Nanobody substitutions against a fungal enoyl-CoA hydratase

The target, enoyl-CoA hydratase: MSVPKLETVVITLFKNGVAEIAFNRPKRYNALSPQSYKDWLHALKWAADTNDVKVAVLTGRGKLYTSGQELVLPDPDKKEMQRRRDTTRAVVSAMIQFPKILIGAVNGPSIGFGTTTLALCDVVYAVPEATFTTPFMKLESWVLRKRMRCL

The starting nanobody, numbered sequentially along its chain: EVQLVESGGGLVEAGGSLRLSCVASGLTFSLNSMAWFRQVPGQEREFVSHIKLYSGNTYYADSVKGRFTISRDNAKNAMYLQMNELKPDDTAVYYCAARDFFGRDVTNPELYQFWGQGTQVTVSS

Every structure and effect on binding described here comes from computation, not experiment.

Problem: Binder Lys52 rests against target Asp49, and binder Asp100 grazes target Gln97. Is Lys52 to Arg with Asp100 to His beneficial, detrimental or neutral?

Solution: Strongly detrimental, by prediction. No reliable binding pose emerges, and either substitution could be responsible. The starting design remains the parent sequence until a mutant improves on it.

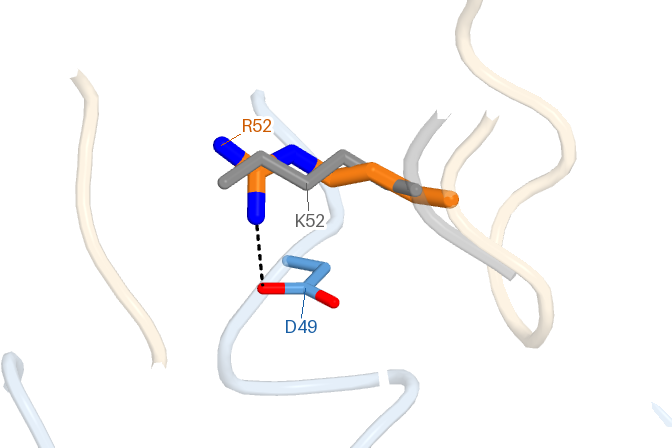
Lys52 to Arg beside target Asp49, with the old side chain gray, the new one orange and the target blue. Dashes in these pictures mark polar contacts in a single prediction; the description keeps to bonds found in a majority of the models.

Problem: Binder Phe29 and Leu31 hydrogen-bond through their backbones to target Lys45, and Phe29 lies against target Asp86 and Thr87. Is predicted binding tighter or looser after Phe29 to Tyr with Leu31 to Met?

Solution: Neither, really. These contacts persist, probably because tyrosine keeps the ring and backbone bonds need no particular side chain.

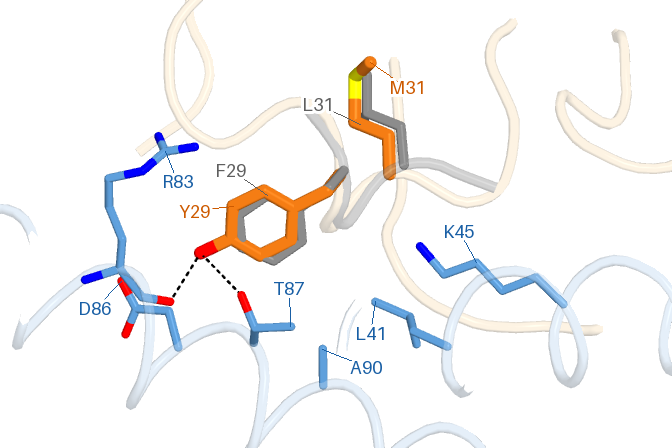
Phe29 to Tyr and Leu31 to Met near target Lys45, Asp86 and Thr87.

Problem: Would binder Lys52 to Gly alone, at the contact with target Asp49, be expected to bind less well than the parent sequence?

Solution: Yes, far less well in the prediction. The mutant finds no convincing pose, suggesting that this position needs a side chain to pack against the target.

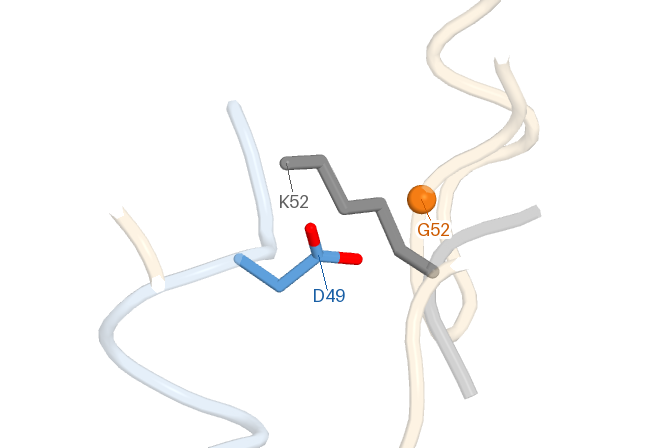
Lys52 to Gly beside target Asp49.

Problem: Binder Tyr54 packs against target His42, Lys45 and Trp46. Binder Ser55 touches target Asp49 and Thr50, hydrogen-bonding to the former's backbone. How would Tyr54 to Trp with Ser55 to Tyr fare?

Solution: Likely worse than the parent sequence. Its placement is uncertain; larger neighbouring side chains may crowd this part of CDR2.

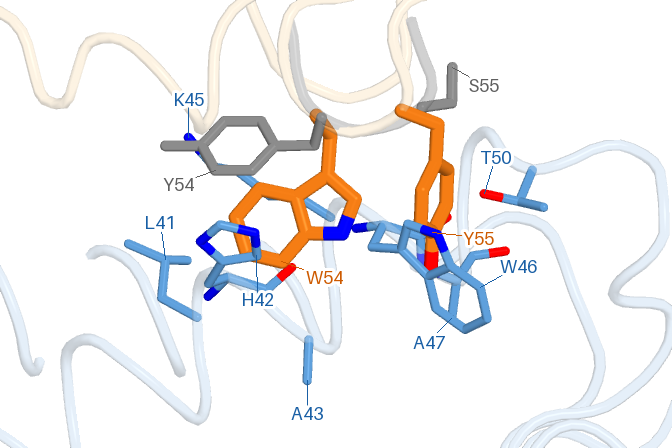
Tyr54 to Trp and Ser55 to Tyr, overlaid on the parent pose near target His42, Trp46 and Thr50.

Problem: Binder Phe102 nestles among target Lys45, Ala48, Ala94, Gln97 and Pro99, its backbone hydrogen-bonding to Gln97. How does Phe102 to Gln change predicted affinity?

Solution: Predicted affinity falls. Glutamine packs only against target Pro99, and binder Phe29 and Leu31 lose their backbone bonds to target Lys45. A flexible amide probably fills this largely nonpolar site poorly.

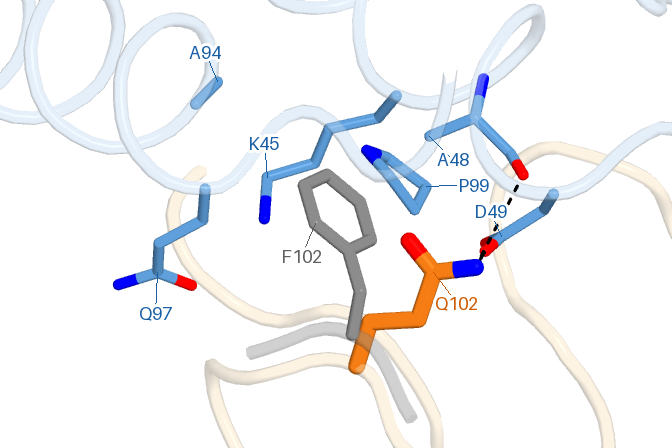
Phe102 to Gln among target Ala48, Ala94, Gln97 and Pro99.

Problem: Binder Lys52 meets target Asp49, while binder Asp100 skims target Gln97. Which label suits Lys52 to Arg with Asp100 to Glu: beneficial, detrimental or neutral?

Solution: The prediction is strongly detrimental. No dependable pose appears, although both charges are preserved. Arginine may fit poorly, but it has not been tested alone.

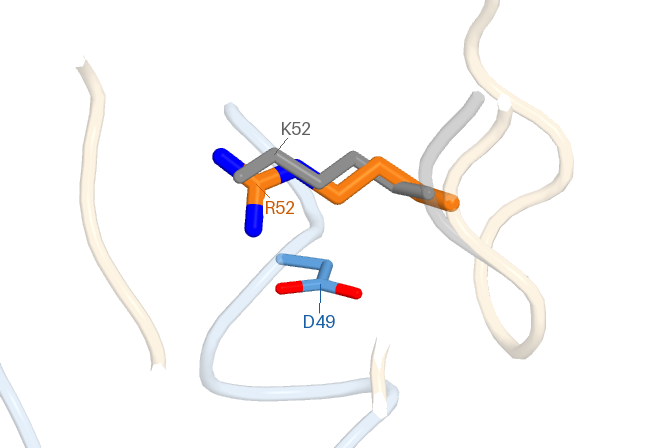
Lys52 to Arg next to target Asp49.

Problem: Binder Leu27 leans on target Asp86. Is modelled binding tighter or looser after Leu27 to His?

Solution: Neither, so the parent sequence stays. Histidine only brushes Asp86, and binder Phe102 loses its backbone bond to target Gln97, suggesting that neither interaction is decisive.

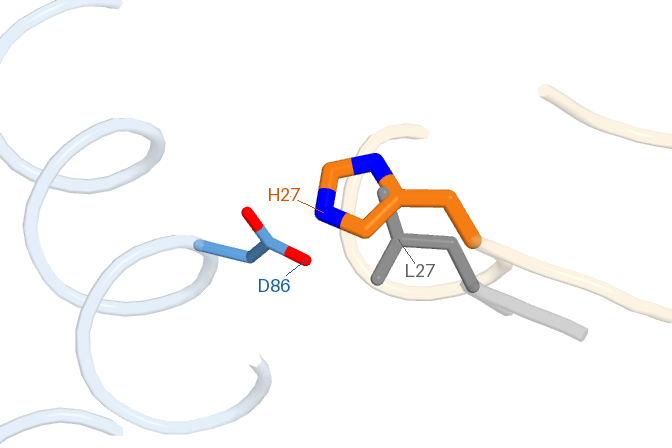
Leu27 to His beside target Asp86.

Problem: Binder Phe102 fills the site around target Ala48, Ala94 and Pro99. Would Phe102 to Asn be predicted to bind less well than the parent sequence?

Solution: Yes, less well. Asparagine retains only Pro99. Binder Asp100 gains a backbone bond to target Lys45, but binder Phe29 and Leu31 lose theirs, and binder Ser55 leaves target Thr50. Again, an amide seems a poor replacement for the ring.

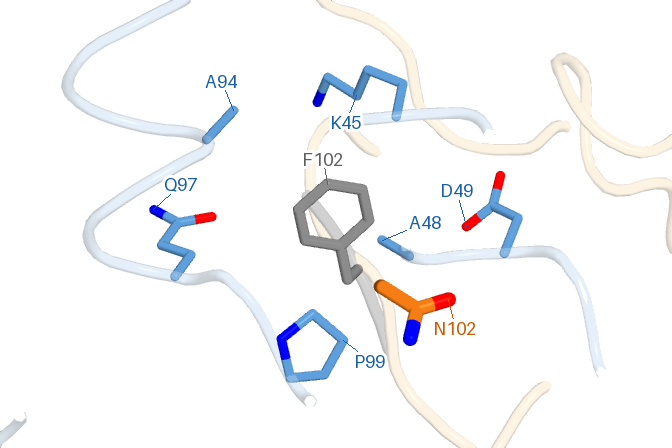
Phe102 to Asn among target Ala48, Ala94, Gln97 and Pro99.

Problem: Binder Tyr54 lies against target His42, Lys45 and Trp46, while binder Phe101 scarcely reaches target Gln97. How would Tyr54 to His with Phe101 to Leu fare?

Solution: Likely far worse than the parent sequence. No credible pose results. Tyrosine's broader contact makes its loss the likelier cause, though this mutant cannot separate the two.

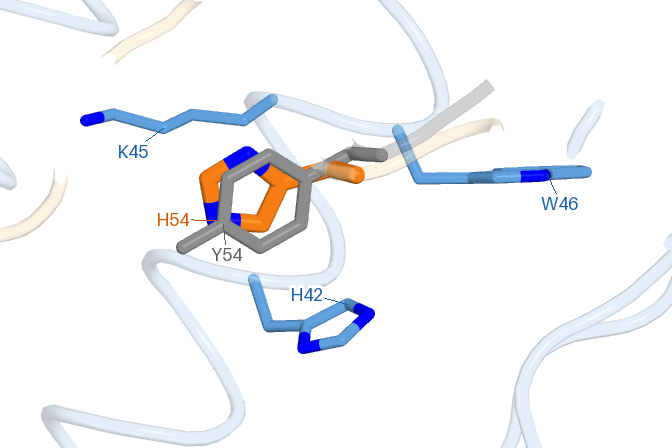
Tyr54 to His near target His42, Lys45 and Trp46.

Problem: Binder Tyr54 and Phe102 both touch the target helix carrying Lys45. What happens to predicted affinity with Tyr54 to Glu and Phe102 to Val?

Solution: It falls sharply. The binder cannot be placed reliably, plausibly because both aromatic packing surfaces are gone.

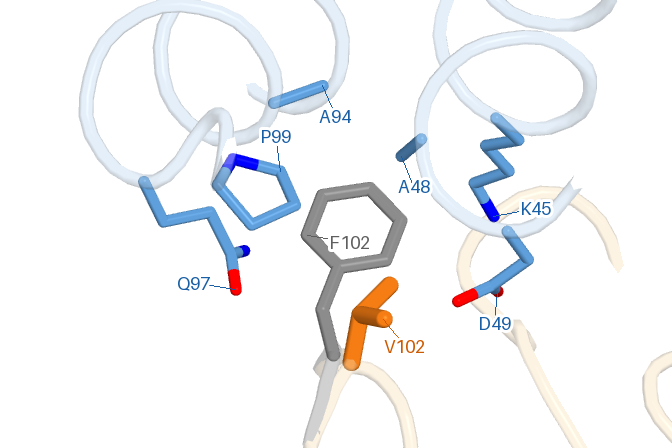
Phe102 to Val, overlaid on the parent pose near target Ala48, Ala94 and Pro99.

Problem: At those same helix contacts, is binder Tyr54 to Lys with Phe102 to Ile beneficial, detrimental or neutral?

Solution: Strongly detrimental, as computed. There is no trustworthy pose. With either charge at position 54 giving this result, the missing rings seem a better explanation than charge.

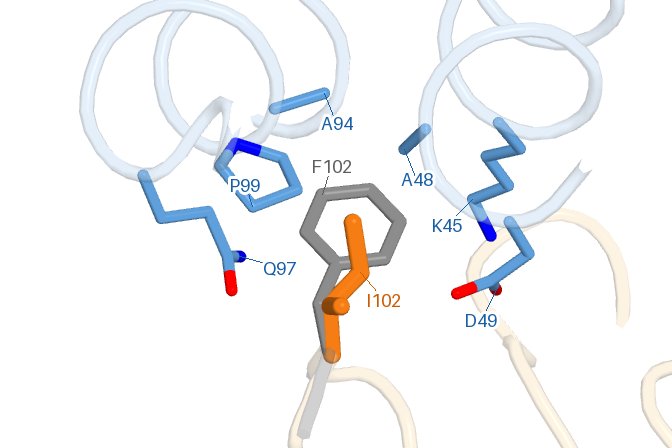
Phe102 to Ile, overlaid on the parent pose near target Ala48, Ala94 and Pro99.

Problem: Binder Phe29 sits against target Asp86 and Thr87. Is predicted binding tighter or looser after Phe29 to Trp?

Solution: Neither, and the parent sequence is kept. Tryptophan retains target Asp86 and the backbone bond to target Lys45, trading target Thr87 for Ala90. This spot appears to accept various aromatic rings.

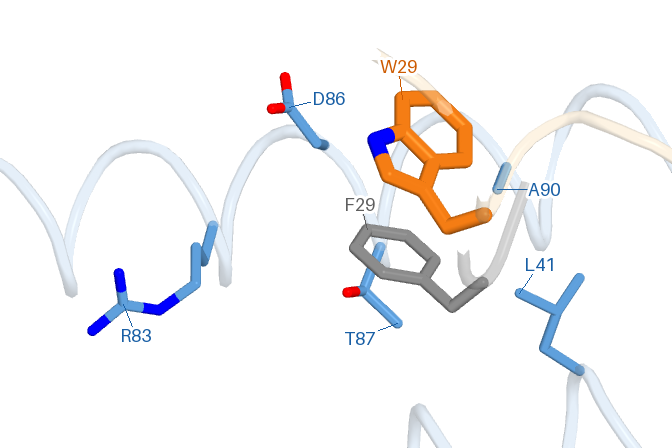
Phe29 to Trp near target Asp86, Thr87 and Ala90.

Problem: Binder Asn32 hydrogen-bonds to target Asp49, and binder Asp100 lightly touches target Gln97. Would Asn32 to Lys with Asp100 to Thr be expected to bind less well than the parent sequence?

Solution: Yes, far less well by prediction. No clear pose emerges, although lysine could attract Asp49. Its length or the loss of binder Asp100 may be responsible.

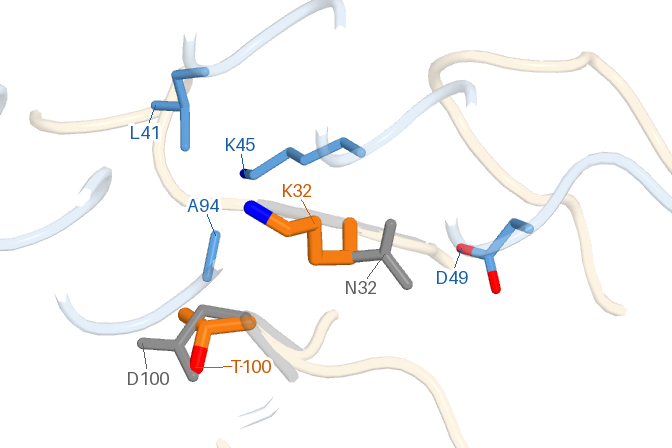
Asn32 to Lys and Asp100 to Thr, overlaid on the parent pose near target Lys45 and Asp49.

Problem: Were the binder to carry Asn32 to Asp alone, replacing the amide that bonds to target Asp49, how would it fare?

Solution: Likely better, and this mutant becomes the parent sequence. Binder Phe102 gains contact with target Phe98, while binder Phe29 and Leu31 lose their backbone bonds to target Lys45. The new aspartate lies near the like-charged Asp49, so the contacts do not readily explain the gain.

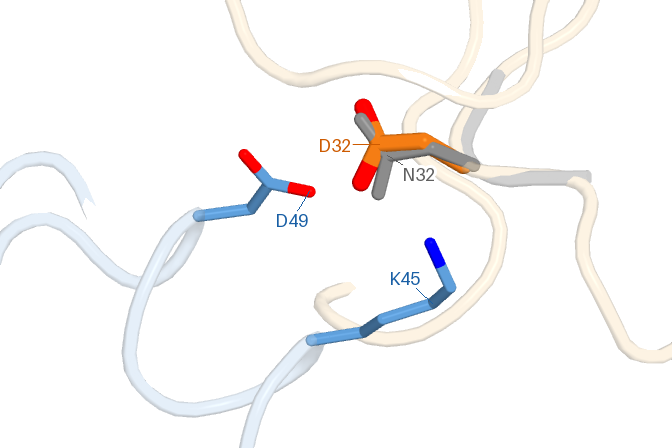
Asn32 to Asp near target Lys45 and Asp49.

Problem: In the new parent sequence, Tyr54 still meets target His42, Lys45 and Trp46. How does Tyr54 to Ser change predicted affinity?

Solution: It falls steeply. No reliable pose remains, probably because serine is too small to cover this helix face.

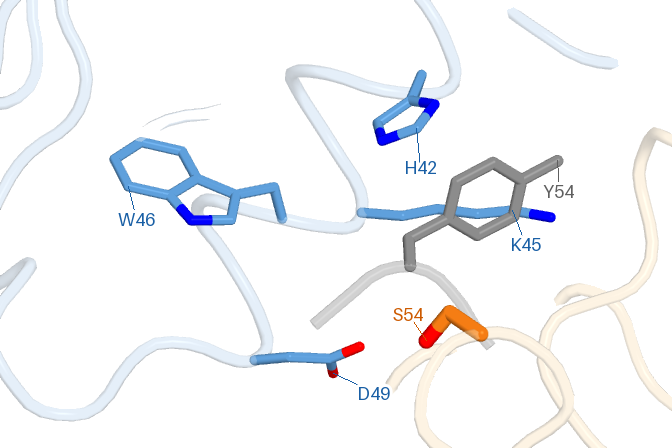
Tyr54 to Ser near target His42, Lys45 and Trp46.

Problem: Binder Leu27 touches target Asp86, and binder Lys52 now both packs against target Asp49 and forms a salt bridge with it. Is Leu27 to Met with Lys52 to Phe beneficial, detrimental or neutral?

Solution: Beneficial, by prediction, and both are kept. Each new side chain packs against the same target residue as before, without the salt bridge. Packing may matter more than charge at position 52, but neither substitution can be credited alone.

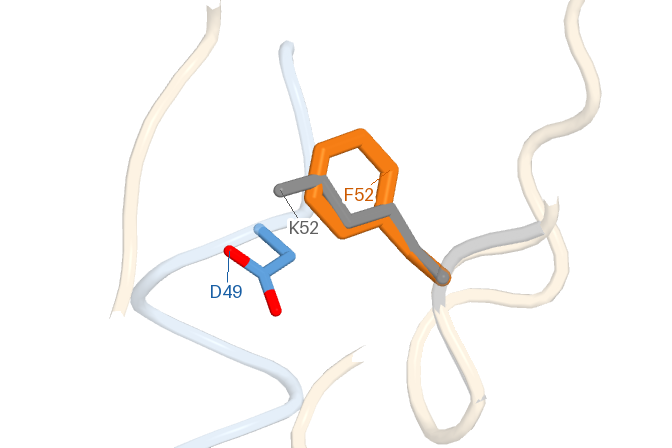
Lys52 to Phe beside target Asp49.

The best design combines Leu27 to Met, Asn32 to Asp and Lys52 to Phe. It is predicted to bind far better than the start, with moderate confidence in the modelled interface.

Its sequence: EVQLVESGGGLVEAGGSLRLSCVASGMTFSLDSMAWFRQVPGQEREFVSHIFLYSGNTYYADSVKGRFTISRDNAKNAMYLQMNELKPDDTAVYYCAARDFFGRDVTNPELYQFWGQGTQVTVSS

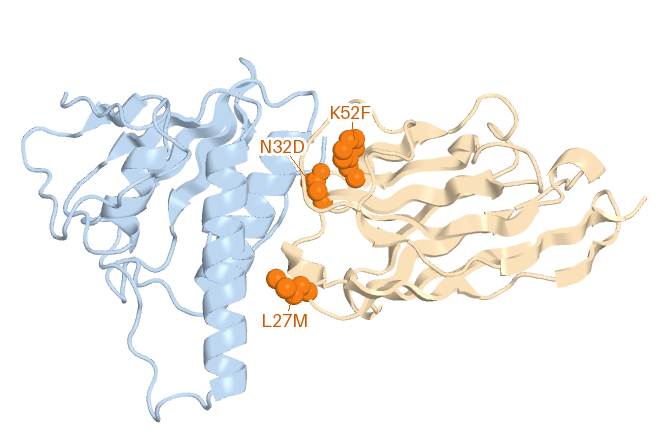
The final complex, with the target pale blue, the binder pale orange and the substituted side chains as orange spheres.

The predictions favor aromatic anchors: binder Tyr54 against target His42, Lys45 and Trp46, and binder Phe102 in the site lined by target Ala48, Ala94, Phe98 and Pro99. Around target Asp49, they favor Asp at binder position 32 and a side chain that packs well, such as Phe, at 52, with binder Ser55 and Asn57 alongside. In the final model, the backbones of binder Ser30 and Leu31 hold target Lys45, and binder Arg104 hydrogen-bonds to target Asn51. Near target Asp86 there is more freedom: binder position 29 accepts Phe, Tyr or Trp, and 27 accepts Leu, His or Met.

The predictions argue against small or polar replacements for the anchors, glycine at 52, and enlarging 54 and 55 together. Arg52, Lys32 and changes to binder Asp100 also merit caution, though they appear only in paired substitutions. Opposing the charge of target Asp49 is, by itself, a poor guide.